Interviewer: The starting design is an 83-residue minibinder against a RidA family protein from Halomonadaceae.

The target is: MPNYLNDPTLNQPLFPGSHIVLDDHYAFISGLTVMDIPGGETVLGDIHEETRWVMRRLVKILEYAGCDIADTVRVDIHLTNLDNAQQVDAVYAEFFNHTRYPARTCTESSRLYDGSHVEITLMARRPQKVKDHEDDANGEQSDR

The binder starts as: SGEDEAQEADEDRLAEGMRKMLLEDIDDAYRELVRRSSVAAGLSEPDPGAVPPEDRAAFLAEVDARIEYFFRTVEENRETQRQ

Folding the sequences together gives this model.
């Protein structure tokens, strides 16, 4: 059964969704804008800063979920203006190893609900623990 | 049972990590408030005294609201994970 969680350090969501959904293999993070981040309204309209604030917070959310930003396998980026893609990419690239960029889509939307100009959604693979389970196929989870 | 206690201990550790993130966010937000207020006051270096009293009061009210939301959401997460 997946875990459906909200991040208590973000602004209270005004949408029917969970900030974080965890299953056995993946962490799914809801699309994030600066308006989800406490104080993010102060950088609204600055594409460079909107992107940096969102990426920094996504890193923190992933670390809290037990993932590293390098565990990210999929990113979707929604911009209100694709002419801003180069500014966004310059900041975005700082967070990844250039030989291991995640699979990615970047699209234009006429508006984002909260007036932001950049929204980023990601999916990360959760670390797998390998056990010597050949001698005990009925393995109980270690969380008990 | 012992499994329920282990689950609660893991959730407490998770909540403690999120609490540290909240405190870091508050600290970062305060530094940014000081920076922007100092720039607006024409100062070349950050000065906490440049923050207008009304902006300082609004910041503290927001911190209180964030803390309340934090505790409520931690409890809601625990209840969701029990289902």
């Amino acid at each position: 059964m997946p875990n459906y969680l909200n991040d208590p350090t973000l602004n209270q969501p005004l949408f029917p969704g969970s900030h974080i959904v965890l299953d056995d293999h993946y962490a799914f993070i809801s699309g994030l804008t600066v308006m989800d981040i406490p104080g993010g309204e102060t950088v609204l309209g600055d594409i460079h800063e909107e992107t940096r604030w969102v990426m920094r917070r996504l890193v923190k959310i992933l670390e809290y979920a037990g993932c590293d930003i390098a565990d990210t396998v999929r990113v979707d980026i929604h911009l209100t203006n694709l002419d801003n893609a180069q500014q966004v990419d310059a900041v975005y690239a700082e967070f990844f190893n250039h030989t291991r960029y995640p699979a990615r889509t970047c699209t234009e939307s006429s508006r984002l609900y909260d007036g932001s100009h950049v929204e980023i959604t990601l999916m990360a693979r959760r670390p797998q623990k390998v056990k010597d389970h050949e001698d005990d196929a009925n393995g109980e989870q270690s969380d008990r | 049972s012992g499994e329920d206690e282990a689950q609660e201990a893991d959730e407490d550790r998770l909540a403690e990590g999120m609490r540290k993130m909240l405190l870091e966010d508050i600290d970062d937000a305060y530094r940014e408030l000081v920076r922007r207020s100092s720039v607006a006051a024409g100062l070349s270096e950050p000065d906490p005294g440049a923050v207008p009293p009304e902006d300082r009061a609004a910041f503290l009210a927001e911190v209180d609201a964030r803390i309340e939301y934090f505790f409520r959401t931690v409890e809601e997460n625990r209840e969701t994970q029990r289902q």

How does it sit?

Designer: Every structure and outcome here is computed, with nothing measured in an experiment. On the binder's first helix, Leu14, Met18 and Met21 gather around target Tyr64, while Asp25 forms salt bridges with target Arg57 and Lys60. The second helix follows the target's N-terminal stretch. Binder Tyr69, Phe70 and Thr73 join Met18 around target Pro8, and binder Asn77 hydrogen-bonds to the backbone of target Asn6.

Interviewer: What does M18I do?

Designer: It is predicted to weaken binding. Binder Met18 lies against target Asp7, Pro8 and Tyr64, and with isoleucine no reliable pose emerges. A shorter, branched side chain probably cannot span those residues as flexible methionine does.

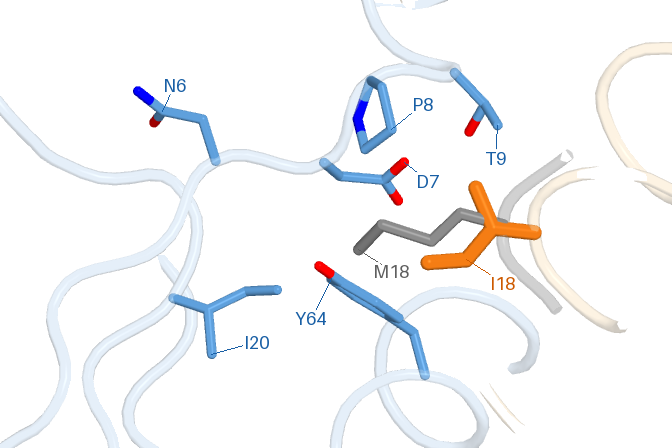
M18I is shown with the old side chain in gray, the new one in orange, and target residues including Asp7, Pro8 and Tyr64 in blue. Each close-up shows one of several predicted models, with close polar atoms joined by dashes; the description keeps to bonds found in a majority of the models.

Interviewer: And G17Y/F70L?

Designer: Predicted binding weakens, and the binder's placement becomes uncertain. Binder Gly17 only grazes target Tyr64, while Phe70 rests on target Pro8. Tyrosine might crowd the first site, or leucine might cover the proline less well than a ring does, but this mutant cannot separate the two.

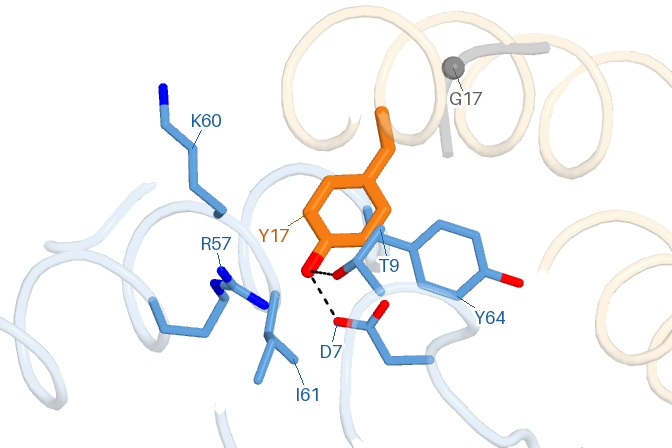
G17Y is shown near target Lys60, Ile61 and Tyr64.

Interviewer: What about T73Y, on the second helix?

Designer: This too is predicted to weaken binding. Binder Thr73 sits against target Asn6 and Pro8, and the mutant has no dependable pose. The space may be too tight for an aromatic ring.

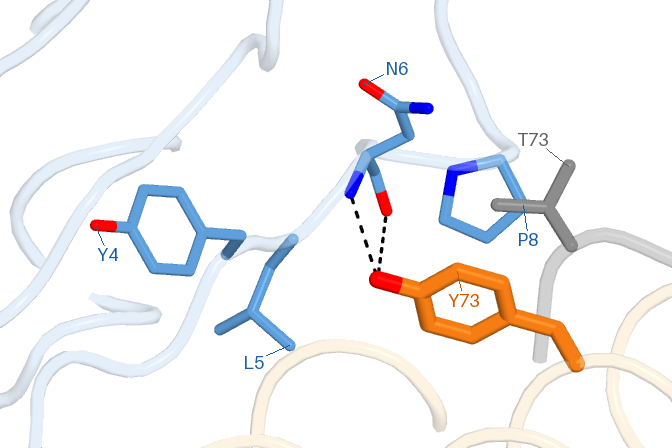
T73Y is shown beside target Leu5, Asn6 and Pro8.

Interviewer: How does L22Q/R66A fare?

Designer: Weaker binding is predicted, again without a clear placement. In the starting design, binder Leu22 brushes target Thr9 and binder Arg66 leans on target Pro38. Making the former polar or shortening the latter could each be responsible.

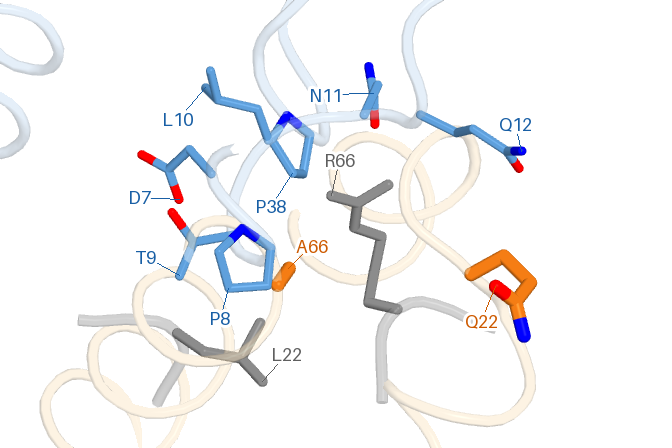
L22Q/R66A is laid onto the earlier design's pose, near target Thr9 and Pro38.

Interviewer: And L22Y alone?

Designer: It is also expected to weaken binding, and no trustworthy pose results. The faint contact with target Thr9 explains little, so binder Leu22 may matter more for the packing of the binder's own helices.

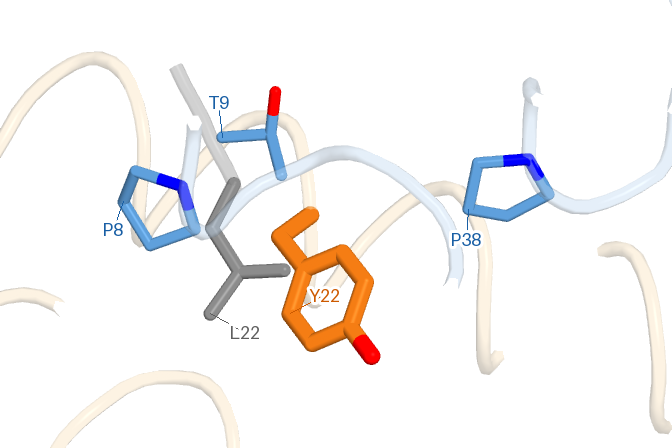
L22Y is shown with target Pro8, Thr9 and Pro38.

Interviewer: What happens with D10E?

Designer: It is predicted to strengthen binding greatly, and this mutant becomes the current lead. Neither aspartate nor glutamate at this first-helix position holds a steady target contact, but the pose shifts. Binder Asn77 gains a hydrogen bond to target Tyr64 and binder Thr80 meets target Asn3, while binder Met18 leaves target Asp7. The contacts do not explain how one extra methylene does so much.

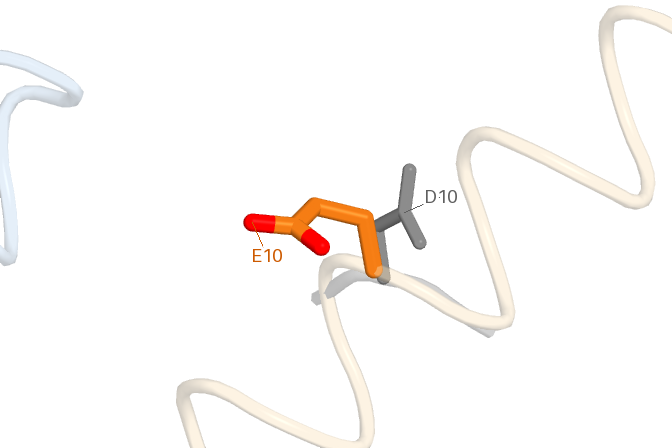
D10E is shown with the old binder laid onto the new pose and no target residue close enough to draw.

Interviewer: Building on that, what does M21V do?

Designer: Predicted binding strengthens, so the change is kept. In the current lead, binder Met21 touches target Thr9, Arg57 and Lys60. Valine keeps Thr9 and Lys60 and trades Arg57 for Tyr64. The pose moves again: binder Glu10 and Glu24 form salt bridges with target Arg126 and Lys60 respectively, and binder Leu14 settles against target Tyr64. Binder Tyr69 loses target Pro13, binder Val74 loses target Pro8, and binder Asn77 gives up its bond to target Tyr64. The compact valine may let the first helix sit where its acidic side chains reach the target's basic ones.

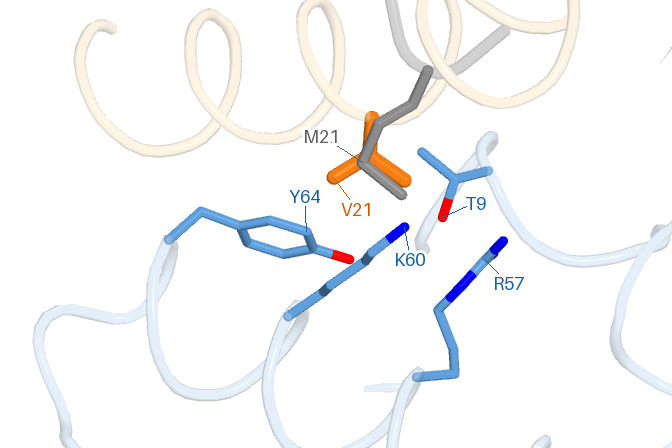
M21V is shown among target Thr9, Arg57, Lys60 and Tyr64.

Interviewer: What about Y69F?

Designer: Predicted binding is about the same, and the current lead keeps tyrosine. Either ring lies against target Pro8 and Gln12, suggesting that the hydroxyl adds little in this version of the binder.

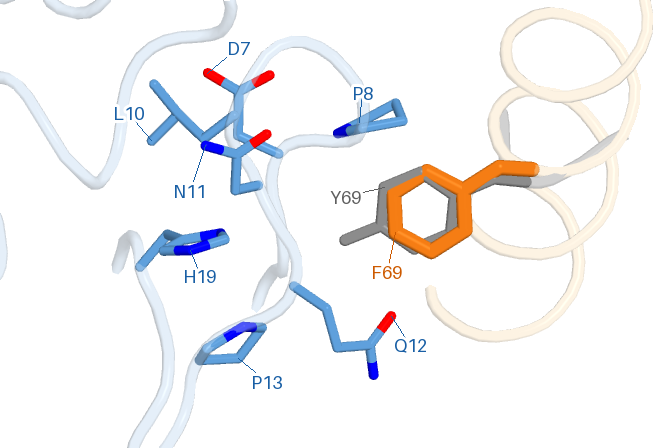
Y69F is shown near target Pro8, Leu10 and Gln12.

Interviewer: And Q81N, near the binder's C-terminus?

Designer: That is predicted to strengthen binding, and it is carried forward. Binder Gln81 touches and hydrogen-bonds to target Asn3. Asparagine still touches it but bonds to the backbone of target Tyr4, so the shorter amide seems better matched to this strand. Elsewhere, binder Gln7 gains a hydrogen bond to target Asn3 and binder Tyr69 to the backbone of target Gln12, while binder Val21 leaves target Tyr64.

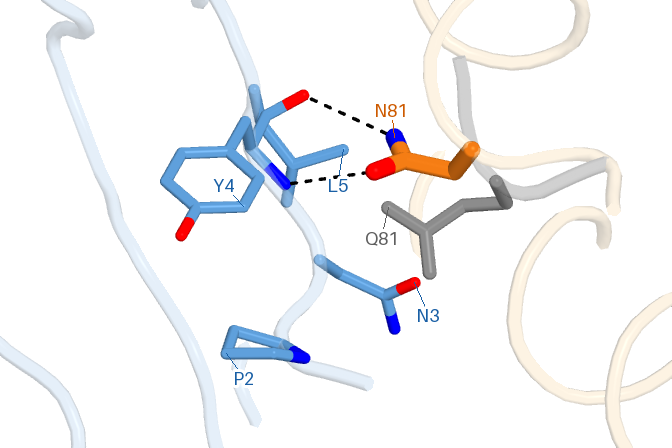
Q81N is shown alongside target Asn3, Tyr4 and Leu5.

Interviewer: What comes of D4A/E11L?

Designer: Stronger binding is predicted, and both changes join the current lead. Binder position 4 has no steady target contact before or after. Binder Glu11 has none either, whereas leucine just reaches target Asn3 and Leu5. Binder Met18 regains target Asp7, and binder Leu14 loses target Leu5. Shedding negative charge or stabilizing the first helix might help, but neither change can be credited alone.

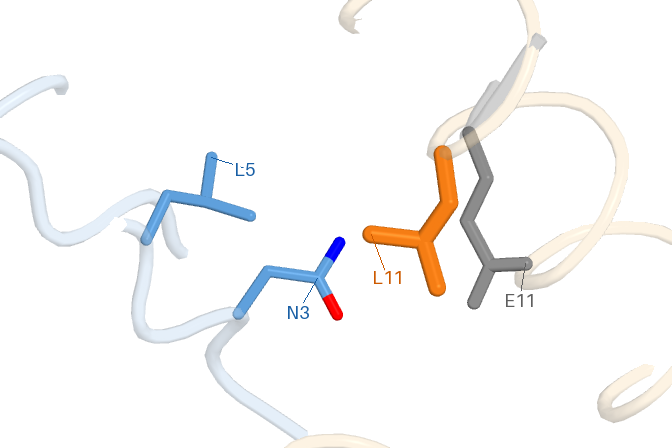
E11L is shown with target Asn3 and Leu5.

Interviewer: How about E24Y/Y69Q?

Designer: The pair is predicted to weaken binding. Tyrosine at binder position 24 still touches target Lys60 but cannot form glutamate's salt bridge. Binder Tyr69 by now lies on target Pro8 and Gln12 and bonds to the backbones of target Leu10 and Gln12, and glutamine retains only the Leu10 bond. Losing the charge pair, the ring or both could account for the result.

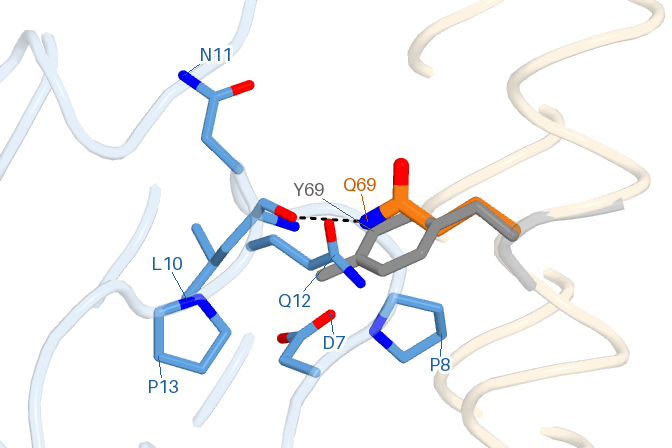
Y69Q is shown near target Pro8, Leu10 and Gln12.

Interviewer: What does N77Y do?

Designer: Predicted binding weakens sharply. Like asparagine, the tyrosine touches target Leu5 and bonds to the backbone of target Asn6, and it adds packing against Asn6. However, binder Thr73 loses that same residue, and binder Tyr69 loses its backbone bonds to target Leu10 and Gln12. A new bond from binder Arg66 to the backbone of target Thr9 apparently does not compensate. The bulky ring seems to keep its local contacts at its neighbors' expense.

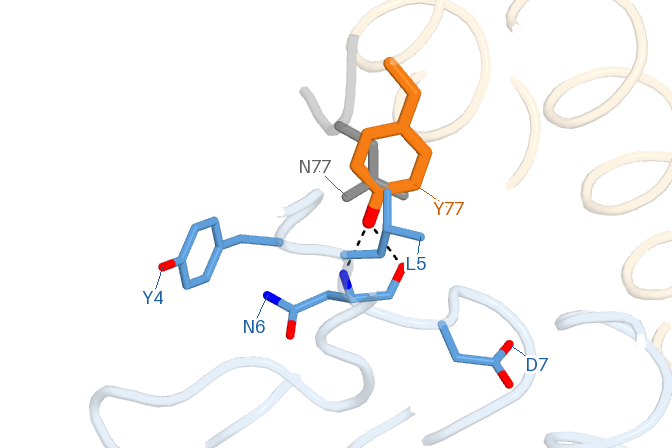
N77Y is shown beside target Tyr4, Leu5 and Asn6.

Interviewer: And D25Q, back on the first helix?

Designer: It is expected to weaken binding. Binder Asp25 pairs with target Arg57, whereas neutral glutamine turns to target Thr9, touching it and bonding to its backbone. The first helix gains contacts with target Asn3 and Leu5, but binder Arg66 loses target Pro38 and binder Tyr69 its bond to target Leu10. The salt bridge is probably worth more than its replacements.

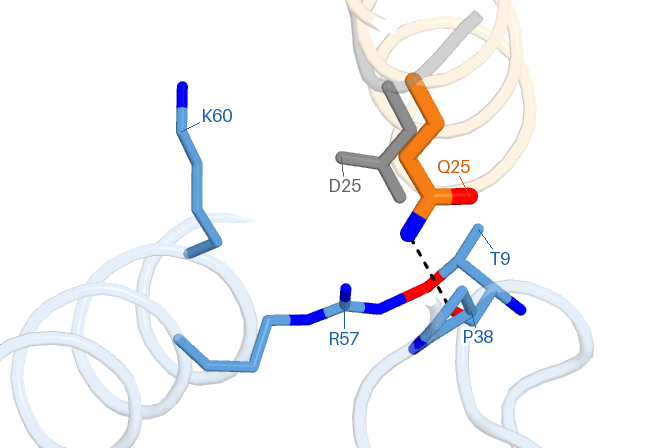
D25Q is shown with target Thr9, Pro38, Arg57 and Lys60.

Interviewer: What about G17R?

Designer: The prediction is weaker binding. Arginine lies against target Tyr64, which glycine hardly reaches, but binder Glu24 loses its salt bridge to target Lys60. Binder Tyr69 also loses its bond to target Leu10, and binder Asn81 its packing on target Tyr4. Together with the earlier mutant containing G17Y, this hints that large side chains fit poorly here.

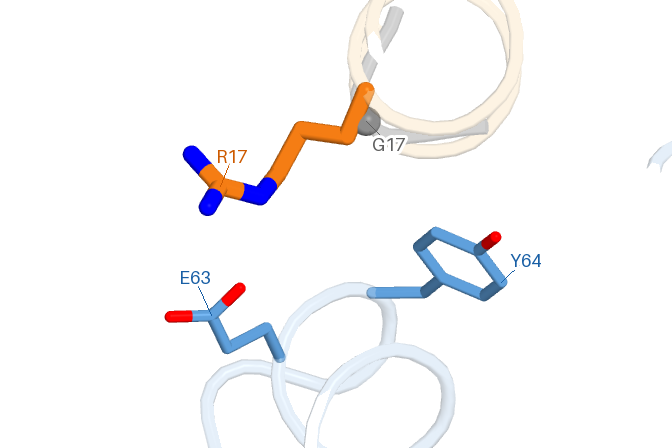
G17R is shown next to target Glu63 and Tyr64.

Interviewer: And Q83I?

Designer: It leaves predicted binding essentially unchanged and is not kept. The binder's terminal glutamine only skims target Met1, and isoleucine finds no lasting contact.

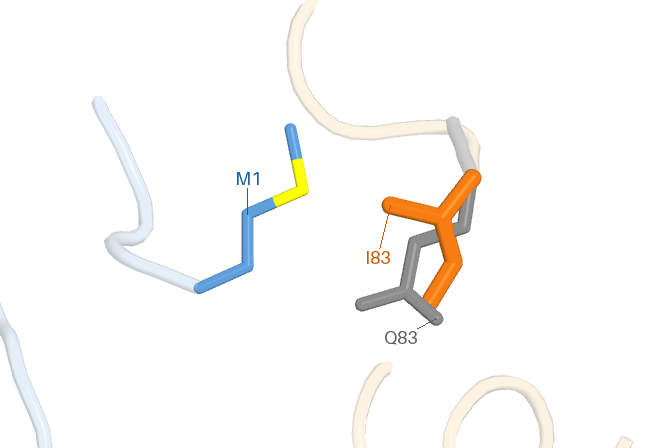
Q83I is shown with target Met1.

Interviewer: How does T80A fare?

Designer: Predicted binding holds about level, so threonine stays. Alanine gives up a marginal contact with target Tyr4, which seems to contribute little.

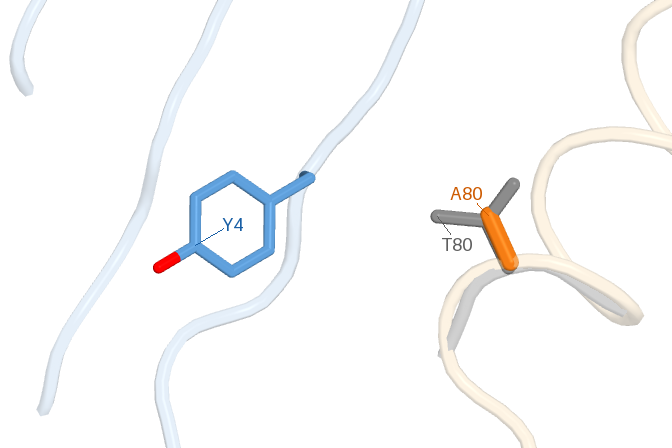
T80A is shown with target Tyr4.

Interviewer: What does L22S do?

Designer: It is predicted to weaken binding greatly, leaving no credible pose. Binder Leu22 still only brushes target Thr9, yet serine, tyrosine and glutamine (alongside R66A) all fare worse there. A plausible reading is that the binder needs a hydrophobic side chain of leucine's size to hold its shape.

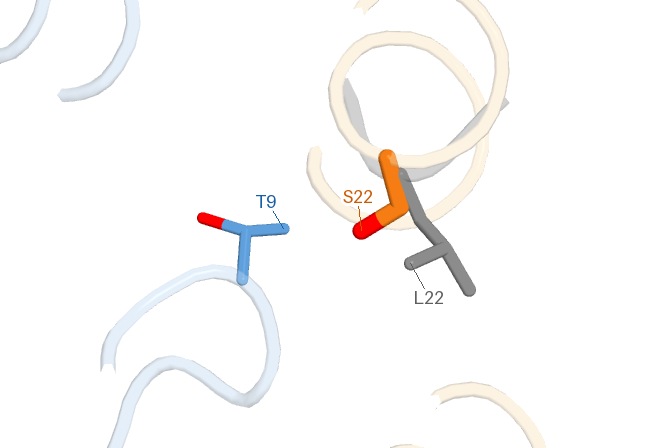
L22S is laid onto the earlier design's pose, near target Thr9.

Interviewer: Which design comes out best overall?

Designer: The one carrying D4A/D10E/E11L/M21V/Q81N. It has a confidently modelled interface and is predicted to bind far more strongly than the start.

Its sequence is: SGEAEAQEAELDRLAEGMRKVLLEDIDDAYRELVRRSSVAAGLSEPDPGAVPPEDRAAFLAEVDARIEYFFRTVEENRETNRQ

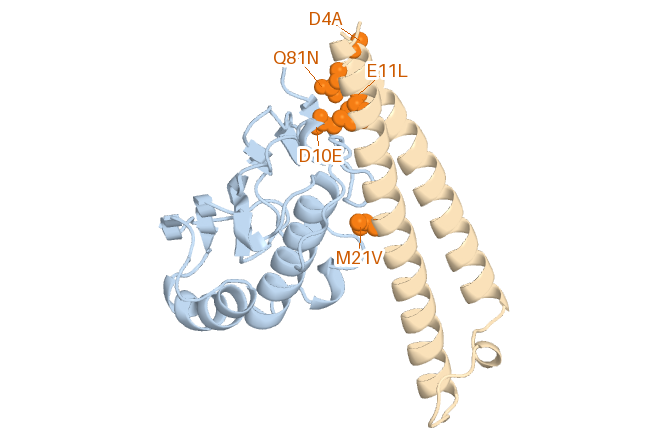
The whole final complex is shown with the target in pale blue, the binder in pale orange, and the side chains that differ from the start as orange spheres.

Interviewer: So what does this target want from a binder?

Designer: The predictions favor a hydrophobic center around target Pro8 and Tyr64, supplied by binder Leu14, flexible Met18, small Thr73 and aromatic rings at 69 and 70, with compact Val21 nearby. Around it they favor acidic side chains, with binder Glu10, Glu24 and Asp25 facing target Arg126, Lys60 and Arg57 respectively. Along the target's N-terminal stretch, they favor short amides at binder positions 77 and 81 that bond to the backbone.

On the binder, they argue against bulk at 17, 73 and 77, isoleucine at 18, removing the charge at 25, and replacing Leu22, even though it scarcely meets the target.